# Reading a nanobody interface on an EthD domain protein, one substitution at a time

The target is an EthD domain-containing protein from Betaproteobacteria; the chain used here may be one domain of it.

Target sequence: MIKLCMCVKRLPAISREAFLHYWRHHHAPLVAELREDLGIARYAQTVLLPDDAVQQGLAKSRGTLAYPFDGLGEVWWHSLAQMQAARSTPAAQAASRRLYEDERRFVNHAESYLWLAREDVIF

The site is mostly helical, formed by E17, A18, H21, Y22, H25, H26, P29, L30, E33, R98 and R105, with a loop at A13, I14 and S15 beside it. It offers histidines, small greasy patches and charges of both signs.

The binder is a nanobody, a single antibody domain that usually grips its target through three loops: CDR1, CDR2 and CDR3. Residues are numbered sequentially along each chain.

Starting binder sequence: QVQLAESGGGLVQPGGSLRLSCSASGGTSGILVMGWYRQAPGKQRELVASILAENSGNTNYADSVKGRFTISRDNVEKRVYLEMNNLKPEDTAVYYCNAVNAAAVYWGQGTQVTVSS

Backbone model:
Amino acid sequence: MIKLCMCVKRLPAISREAFLHYWRHHHAPLVAELREDLGIARYAQTVLLPDDAVQQGLAKSRGTLAYPFDGLGEVWWHSLAQMQAARSTPAAQAASRRLYEDERRFVNHAESYLWLAREDVIF
Amino acid sequence: QVQLAESGGGLVQPGGSLRLSCSASGGTSGILVMGWYRQAPGKQRELVASILAENSGNTNYADSVKGRFTISRDNVEKRVYLEMNNLKPEDTAVYYCNAVNAAAVYWGQGTQVTVSS
């Protein structure tokens, strides 16, 4: 499967509480509404557990950098060809604009990362 | 700081209608979205409907209420409404008004809706 990942950073004026609530309860339903127009097979939101001691201990265990984002958004298609075909319609283009305009209310795109990946499920 | 007050709950028979109202007061500038959530006994609170503060055309509904419930907003009086039609026993819950601004998430005290013959 093909996966689009966004490492999401919130707008600096928005608290983490307000960001998480909006993303889960107002943005996610919009993605679900637009699922068929965009040909989306799966959608997931992943958020950091709120325990700073756990996160610091985990990073220390492997000597990694601290995670600088507020969450990870993931969207799947069955194939690259299906993703490209789904994105070519007027309905898909309108749906993409609606998602982008909603994201501008709470997402800092300039500090976020967006990347397209192939997912190999090992087990 | 935003304060929310709900009204319009009550007892109604299946197939009946109710209109919930929520007034917002205090620091109401900068609200991003308002909505209605509900919580039945022993269940988690769930989104029913939401409406963006800047554009009344951008609404979301839970699948279980689509076509039966309508959310609307009165910007002059800083109110949000939930019109509930064709009510079912499954709609029985405490309904909470919700608002989100940049700083925080706010909740009303809740209003009981009971759908029973």

Nothing here was measured in a laboratory: structures and outcomes alike are computed. Each round changes the parent sequence, meaning the best design so far, and a substitution is carried forward only if the prediction improves.

## Round 1: N98Y

Up, down, or flat: where does predicted binding go after N98Y? Down. The starting design stays the parent sequence.

Position 98 opens CDR3. Neither N98 nor Y98 comes with a trustworthy predicted pose, so there are no contacts to compare. The swap trades a compact polar side chain for a large aromatic one, and that added bulk may be hard to place.

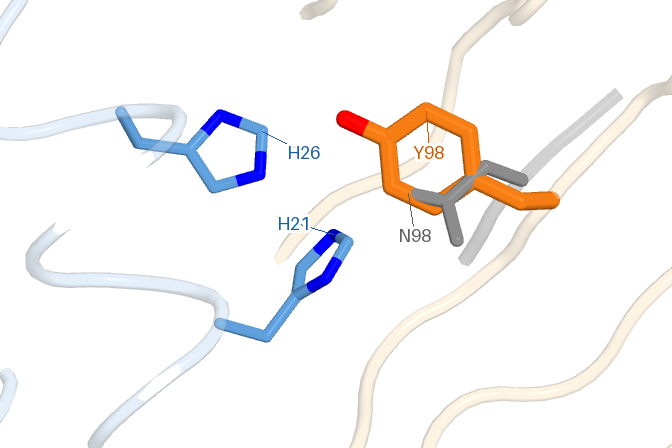
Close-up of N98Y, with the old side chain gray, the new one orange, and the target's H21 and H26 in blue. In every panel, a dashed line is a polar contact in that particular model; some don't hold up in repeat predictions, and the text doesn't count them.

## Round 2: L32R

Quick sanity check on L32R: gain, loss, or wash? A predicted loss, and L32 stays.

This CDR1 residue changes from greasy to positively charged. The prediction does not settle on a pose for either version. Since the target's site already carries R98 and R105, an extra positive charge is plausibly unwelcome, though no contact confirms it.

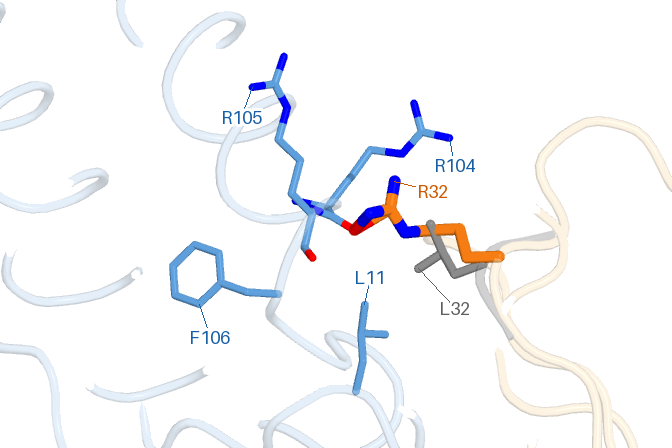
Close-up of L32R, the old binder laid onto the new pose, with the target's L11, R104, R105 and F106.

## Round 3: E54D/A103K/V105E

Is there any predicted binding benefit from E54D/A103K/V105E? None; together they are a liability, and all three are dropped.

E54D, in CDR2, shortens an acidic side chain. In CDR3, A103K adds a long positive one and V105E turns a greasy side chain negative. With no dependable pose before or after, the contacts cannot say which change does the damage.

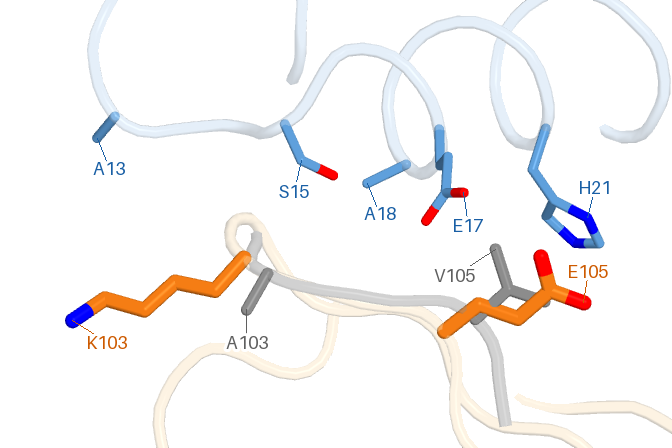
Close-up of V105E and A103K, with the target's A13, S15, E17, A18 and H21.

## Round 4: L52F

Were the binder to carry L52F, how would it fare against the target relative to the parent sequence? Likely worse, so L52 remains.

L52 sits in CDR2. Phenylalanine keeps the greasy character but adds a bulky ring, so size is the likelier problem. That is only an inference, because neither version has a reliable modelled pose.

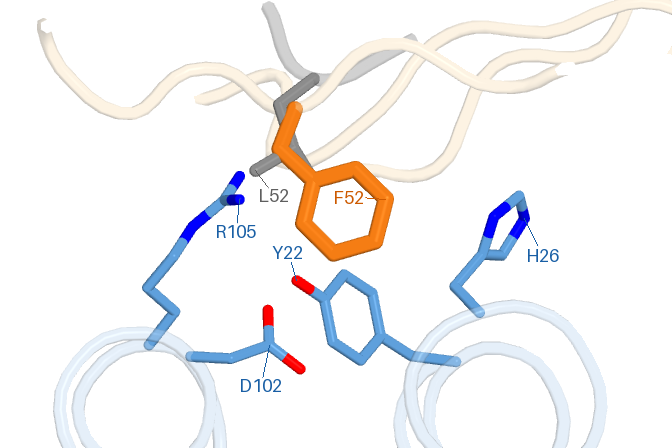
Close-up of L52F, with the target's Y22, H26, D102 and R105.

## Round 5: N101D

Is N101D expected to be affinity-enhancing or affinity-reducing? Reducing, and N101 is kept.

In the middle of CDR3, aspartate is nearly the same size as asparagine but carries a negative charge. The charge is therefore the natural suspect, although the predicted structures supply no firm contacts to test the idea.

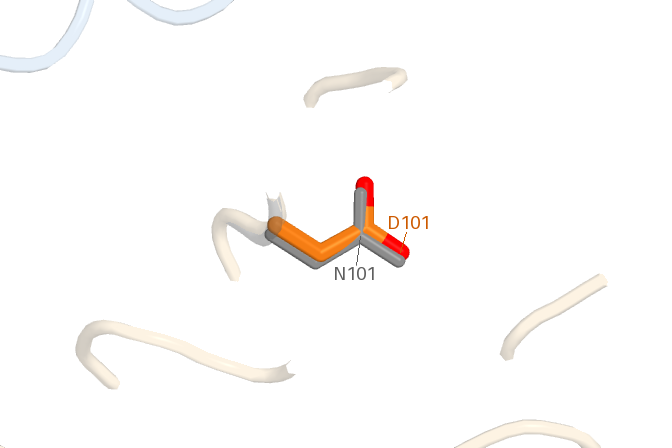
Close-up of N101D; no target residue is close enough to be drawn.

## Round 6: L52G

Up, down, or flat: what does the prediction say after L52G? Flat. With no gain to justify it, the substitution is not carried forward.

Glycine removes the whole leucine side chain from this CDR2 position. A level result suggests that the side chain contributes little here, but there is still no well-defined pose to show why.

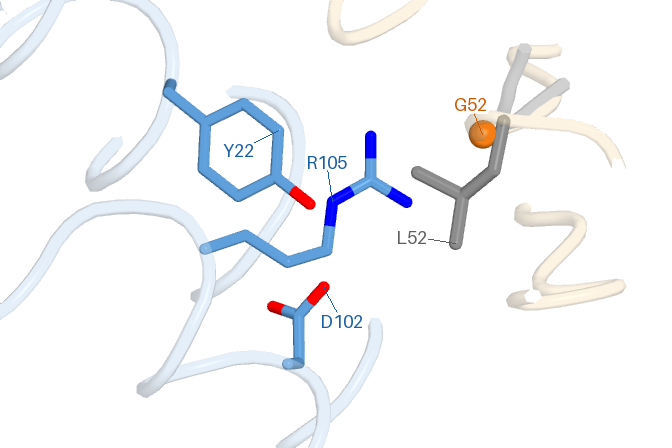
Close-up of L52G, with the target's Y22, D102 and R105.

## Round 7: A102W

Quick sanity check on A102W: predicted gain, loss, or wash? Loss. A102 stays.

This CDR3 position goes from one of the smallest side chains to the largest. Crowding is a reasonable guess, but the binder's placement remains too uncertain in both versions to support it.

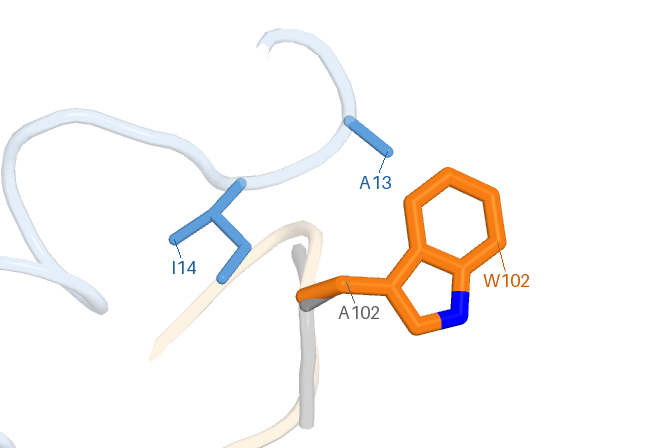
Close-up of A102W, with the target's A13 and I14.

## Round 8: A102M

Does A102M bring any binding benefit? Yes, a predicted one, and M102 joins the parent sequence.

A readable interface now appears. M102 rests against the target's A13 and I14, and its backbone hydrogen-bonds with the backbone of S15. Methionine is greasy like its two neighbors, which probably helps it settle there.

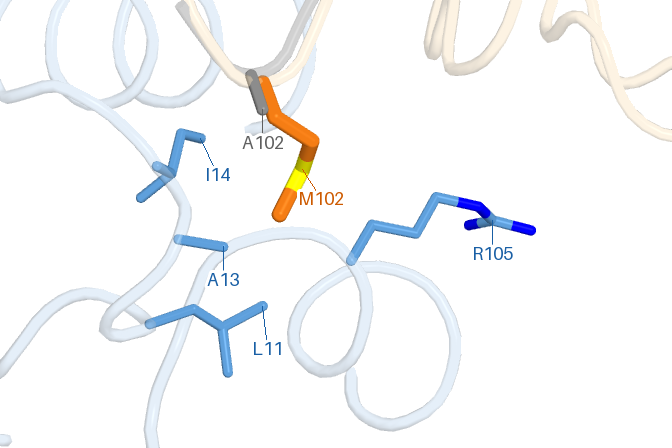
Close-up of A102M, with the target's L11, A13, I14 and R105.

## Round 9: N58F

Were the binder to carry N58F, how would it fare relative to the parent sequence? Likely worse, so N58 is retained.

The contacts point the other way. N58, in CDR2, only grazes the target's R98, whereas F58 lies against P29, L30 and E33. The backbone of L32 also gains a hydrogen bond to R105. Nothing in these contacts explains the drop.

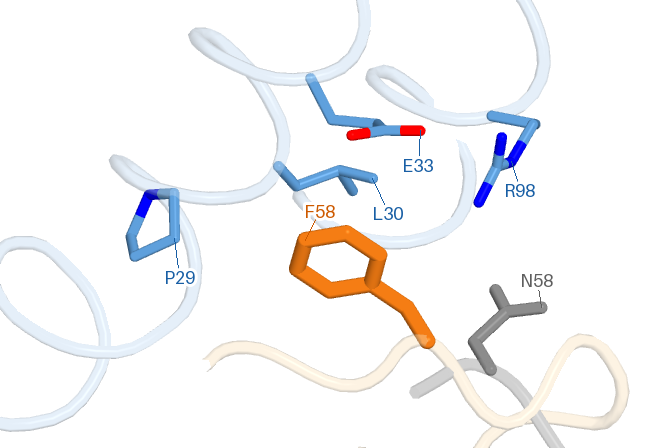
Close-up of N58F, with the target's P29, L30, E33 and R98.

## Round 10: V105T

Is V105T expected to be affinity-enhancing or affinity-reducing? Reducing, by a large margin. V105 stays.

Near the end of CDR3, V105 nestles against the target's E17 and H21. With T105 the predicted pose dissolves. The two side chains are similar in size, so the loss of greasy surface is the likelier cause.

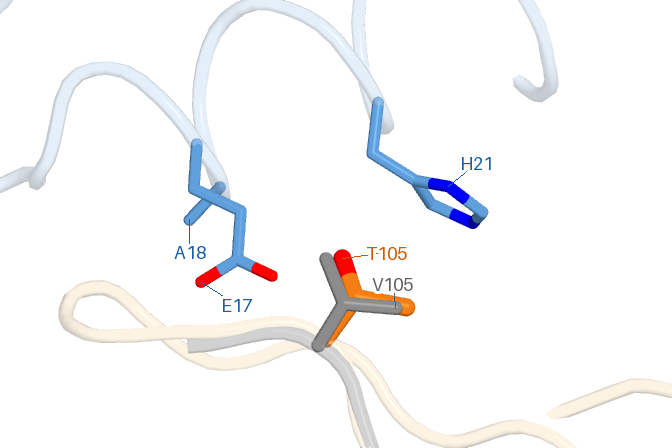
Close-up of V105T, the variant laid onto the earlier design's pose, with the target's E17, A18 and H21.

## Round 11: N101M

Up, down, or flat: predicted binding after N101M? Far down, and N101 is kept.

N101 makes only a light contact with the target's A18, and the M101 version has no dependable pose. Methionine gives up polarity and adds length. Either could matter, but so slight a contact does not account for so large a fall.

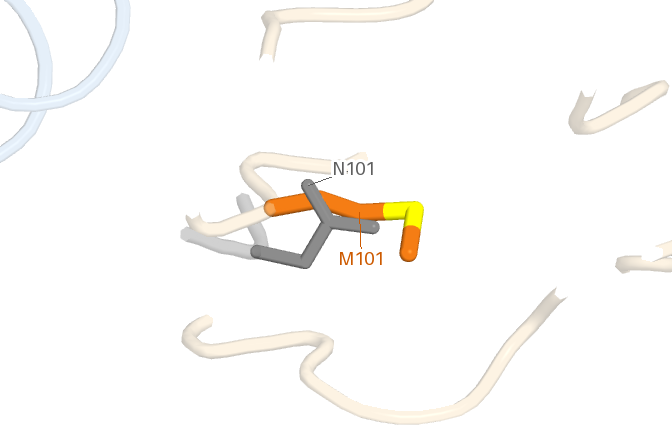
Close-up of N101M; no target residue is close enough to be drawn.

## Round 12: N98L

Quick sanity check on N98L: gain, loss, or wash? A large predicted loss, so N98 stays.

In the current parent sequence, N98 lightly touches the target's H21 and H26. Leucine is similar in size but cannot hydrogen-bond through its side chain, so lost polarity is a fair inference. The binder's modelled placement is lost as well.

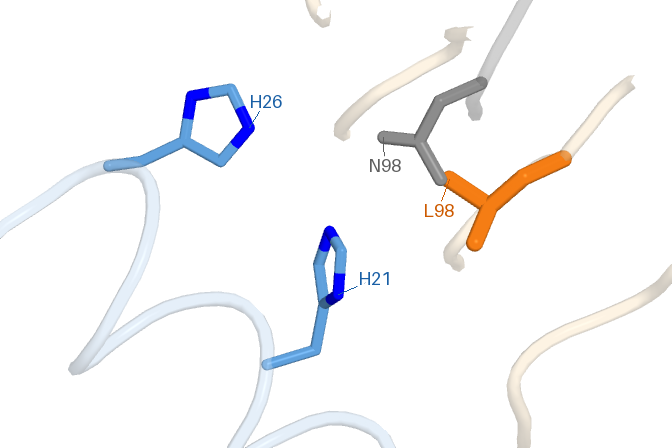
Close-up of N98L, with the target's H21 and H26.

## Round 13: N101D, with M102 present

Is there any predicted binding benefit from N101D in the newer parent sequence? None. It is a serious liability, and N101 remains.

The light touch on the target's A18 gives way to an unresolved pose. As before, the change is mainly one of charge, which makes the added negative charge the simplest suspect.

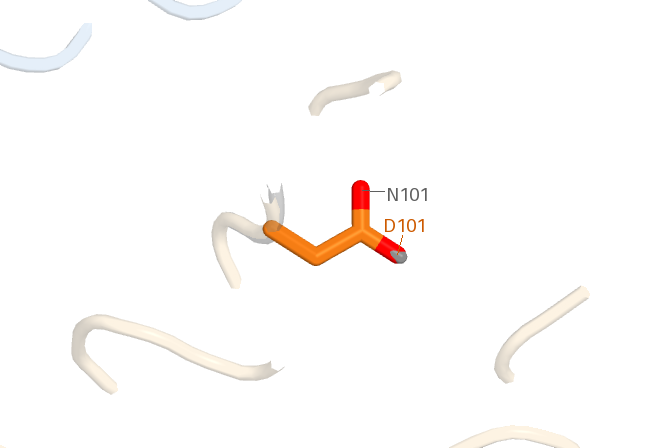
Close-up of N101D in the newer parent sequence; no target residue is close enough to be drawn.

## Round 14: E54A

Were the binder to carry E54A, how would it fare? Likely far worse than the parent sequence, which keeps E54.

This CDR2 glutamate lies along the target's R105 and forms a salt bridge with it, negative against positive. Alanine has no charge to offer, and the prediction no longer finds a stable pose. Losing that pairing is the probable reason.

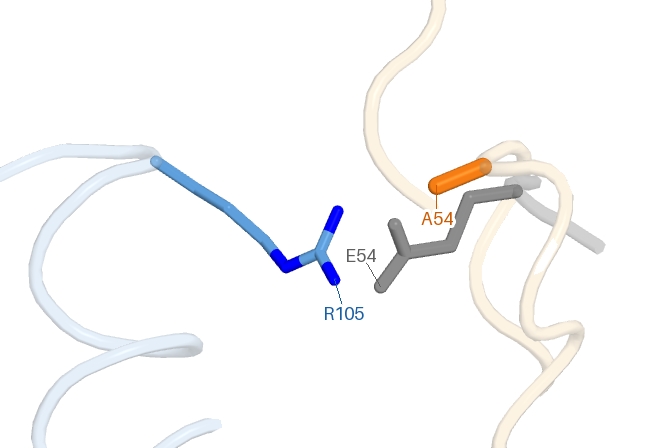
Close-up of E54A, with the target's R105.

## Round 15: A104G

Is A104G expected to be affinity-enhancing or affinity-reducing? Enhancing, and G104 is carried forward beside M102.

Yet the contacts hardly move: A104 and G104 both skim the target's S15, E17 and A18 in CDR3. Glycine is smaller and more flexible, but the contacts do not show where the improvement comes from.

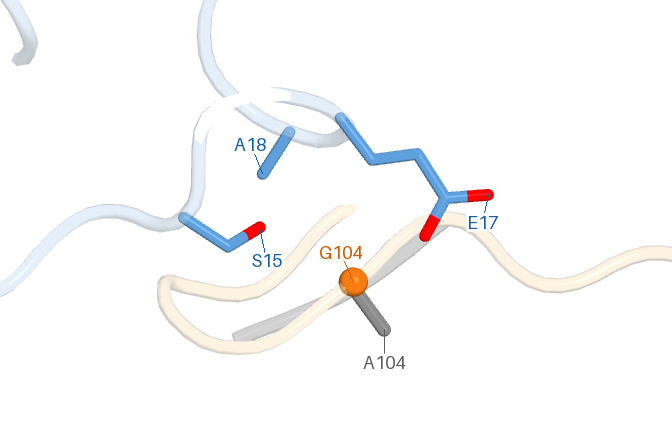
Close-up of A104G, with the target's S15, E17 and A18.

## Round 16: N98Y, with M102 and G104 present

Up, down, or flat: predicted binding after N98Y in this background? Down, and by a lot. N98 stays.

N98's light contact with the target's H21 and H26 disappears along with any clear pose. Tyrosine can still hydrogen-bond, so its bulk is the more likely obstacle.

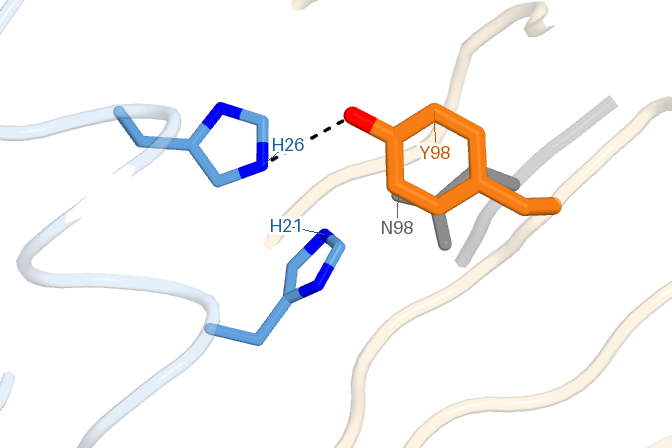
Close-up of N98Y in the newer parent sequence, with the target's H21 and H26.

## Round 17: L52G/N58F/M102A

Quick sanity check on L52G/N58F/M102A: gain, loss, or wash? A predicted gain, and all three are carried forward, returning position 102 to alanine.

In CDR2, L52 had leaned on the target's Y22, while G52 just brushes H26. N58 had no lasting contact; F58 now covers H26, P29, L30 and E33, a good match for a greasy aromatic ring. In CDR3, A102 gives up A13 but keeps I14 and the backbone hydrogen bond with S15. Elsewhere, N60 gains contact with P29, and W107 loses its contact with H21.

The new F58 surface may outweigh the losses, but the three changes arrive together, so none can claim the credit.

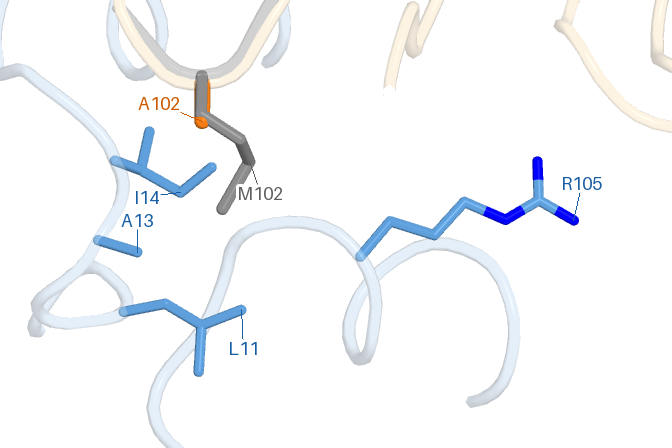
Close-up of M102A, with the target's L11, A13, I14 and R105.

## Round 18: N98D

Does N98D offer any predicted binding benefit? None. It is a marked liability, and N98 is kept.

N98 brushes the target's H21; with D98, the predicted pose falls apart. Aspartate matches asparagine in size, so the added negative charge is the likely difference, even though a nearby histidine might have been expected to tolerate it.

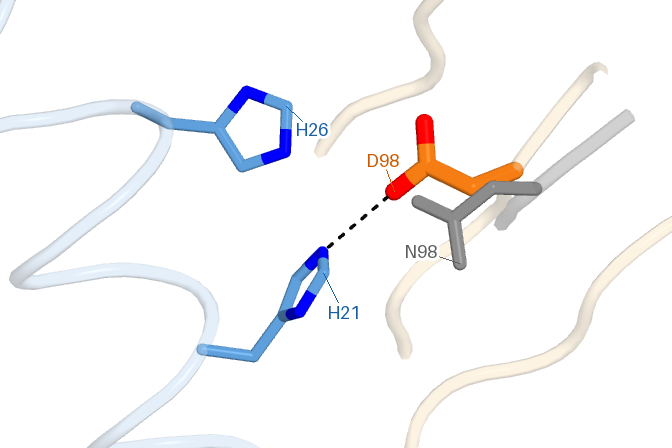
Close-up of N98D, with the target's H21 and H26.

## The design that stands at the end

The overall best is the design from round 17. It differs from the start by L52G/N58F/A104G, and it is predicted to be far better than the start, with moderate confidence in its interface.

Final binder sequence: QVQLAESGGGLVQPGGSLRLSCSASGGTSGILVMGWYRQAPGKQRELVASIGAENSGFTNYADSVKGRFTISRDNVEKRVYLEMNNLKPEDTAVYYCNAVNAAGVYWGQGTQVTVSS

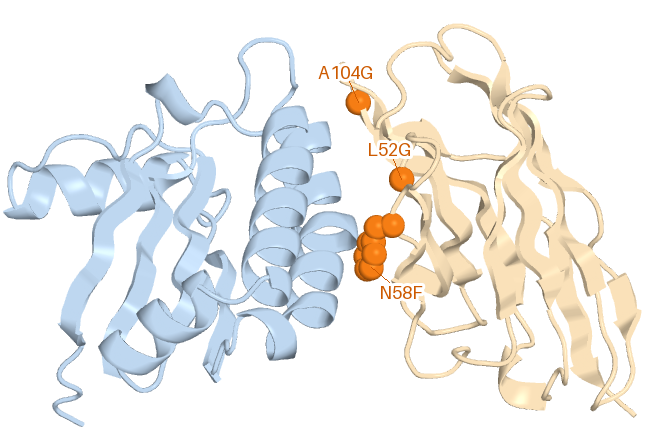
The whole final complex, target pale blue and binder pale orange, with the side chains that differ from the start as orange spheres.

## What this target wants from a binder

The predictions favor an acidic side chain at binder position 54, where E54 pairs with the target's R105. Removing the charge is predicted to be very costly. The shorter aspartate was tried only in a losing combination, so its own effect is unknown.

Position 105 favors a greasy side chain against E17 and H21. Threonine fares far worse, and glutamate appears only in that same losing combination.

Positions 98 and 101 favor asparagine. At 98, tyrosine, leucine and aspartate all lose; at 101, aspartate and methionine do. Compact, neutral and polar describes what survives, though the light contacts do not fully explain such strictness.

At position 32, leucine is preferred to arginine, and in the final design it rests on Y22. Position 102 accepts methionine or alanine depending on the background, but tryptophan is disfavored. Glycine at 104 helps for reasons the contacts leave open.

CDR2 calls for more caution. Phenylalanine at 52 is disfavored, while glycine is neutral alone. Phenylalanine at 58 loses alone but belongs to the winning combination, where it covers H26, P29, L30 and E33. Its value seems to depend on its surroundings.

Other binder residues support the final interface without having been tested: V33 against Y22 and H26, V100 against A18 and H21, Y37 hydrogen-bonding to H21, S50 to H26, and the backbone of A103 to S15. The predictions favor keeping the acidic contact with R105 and the greasy contacts along the helices, while avoiding new charge or bulk in CDR3.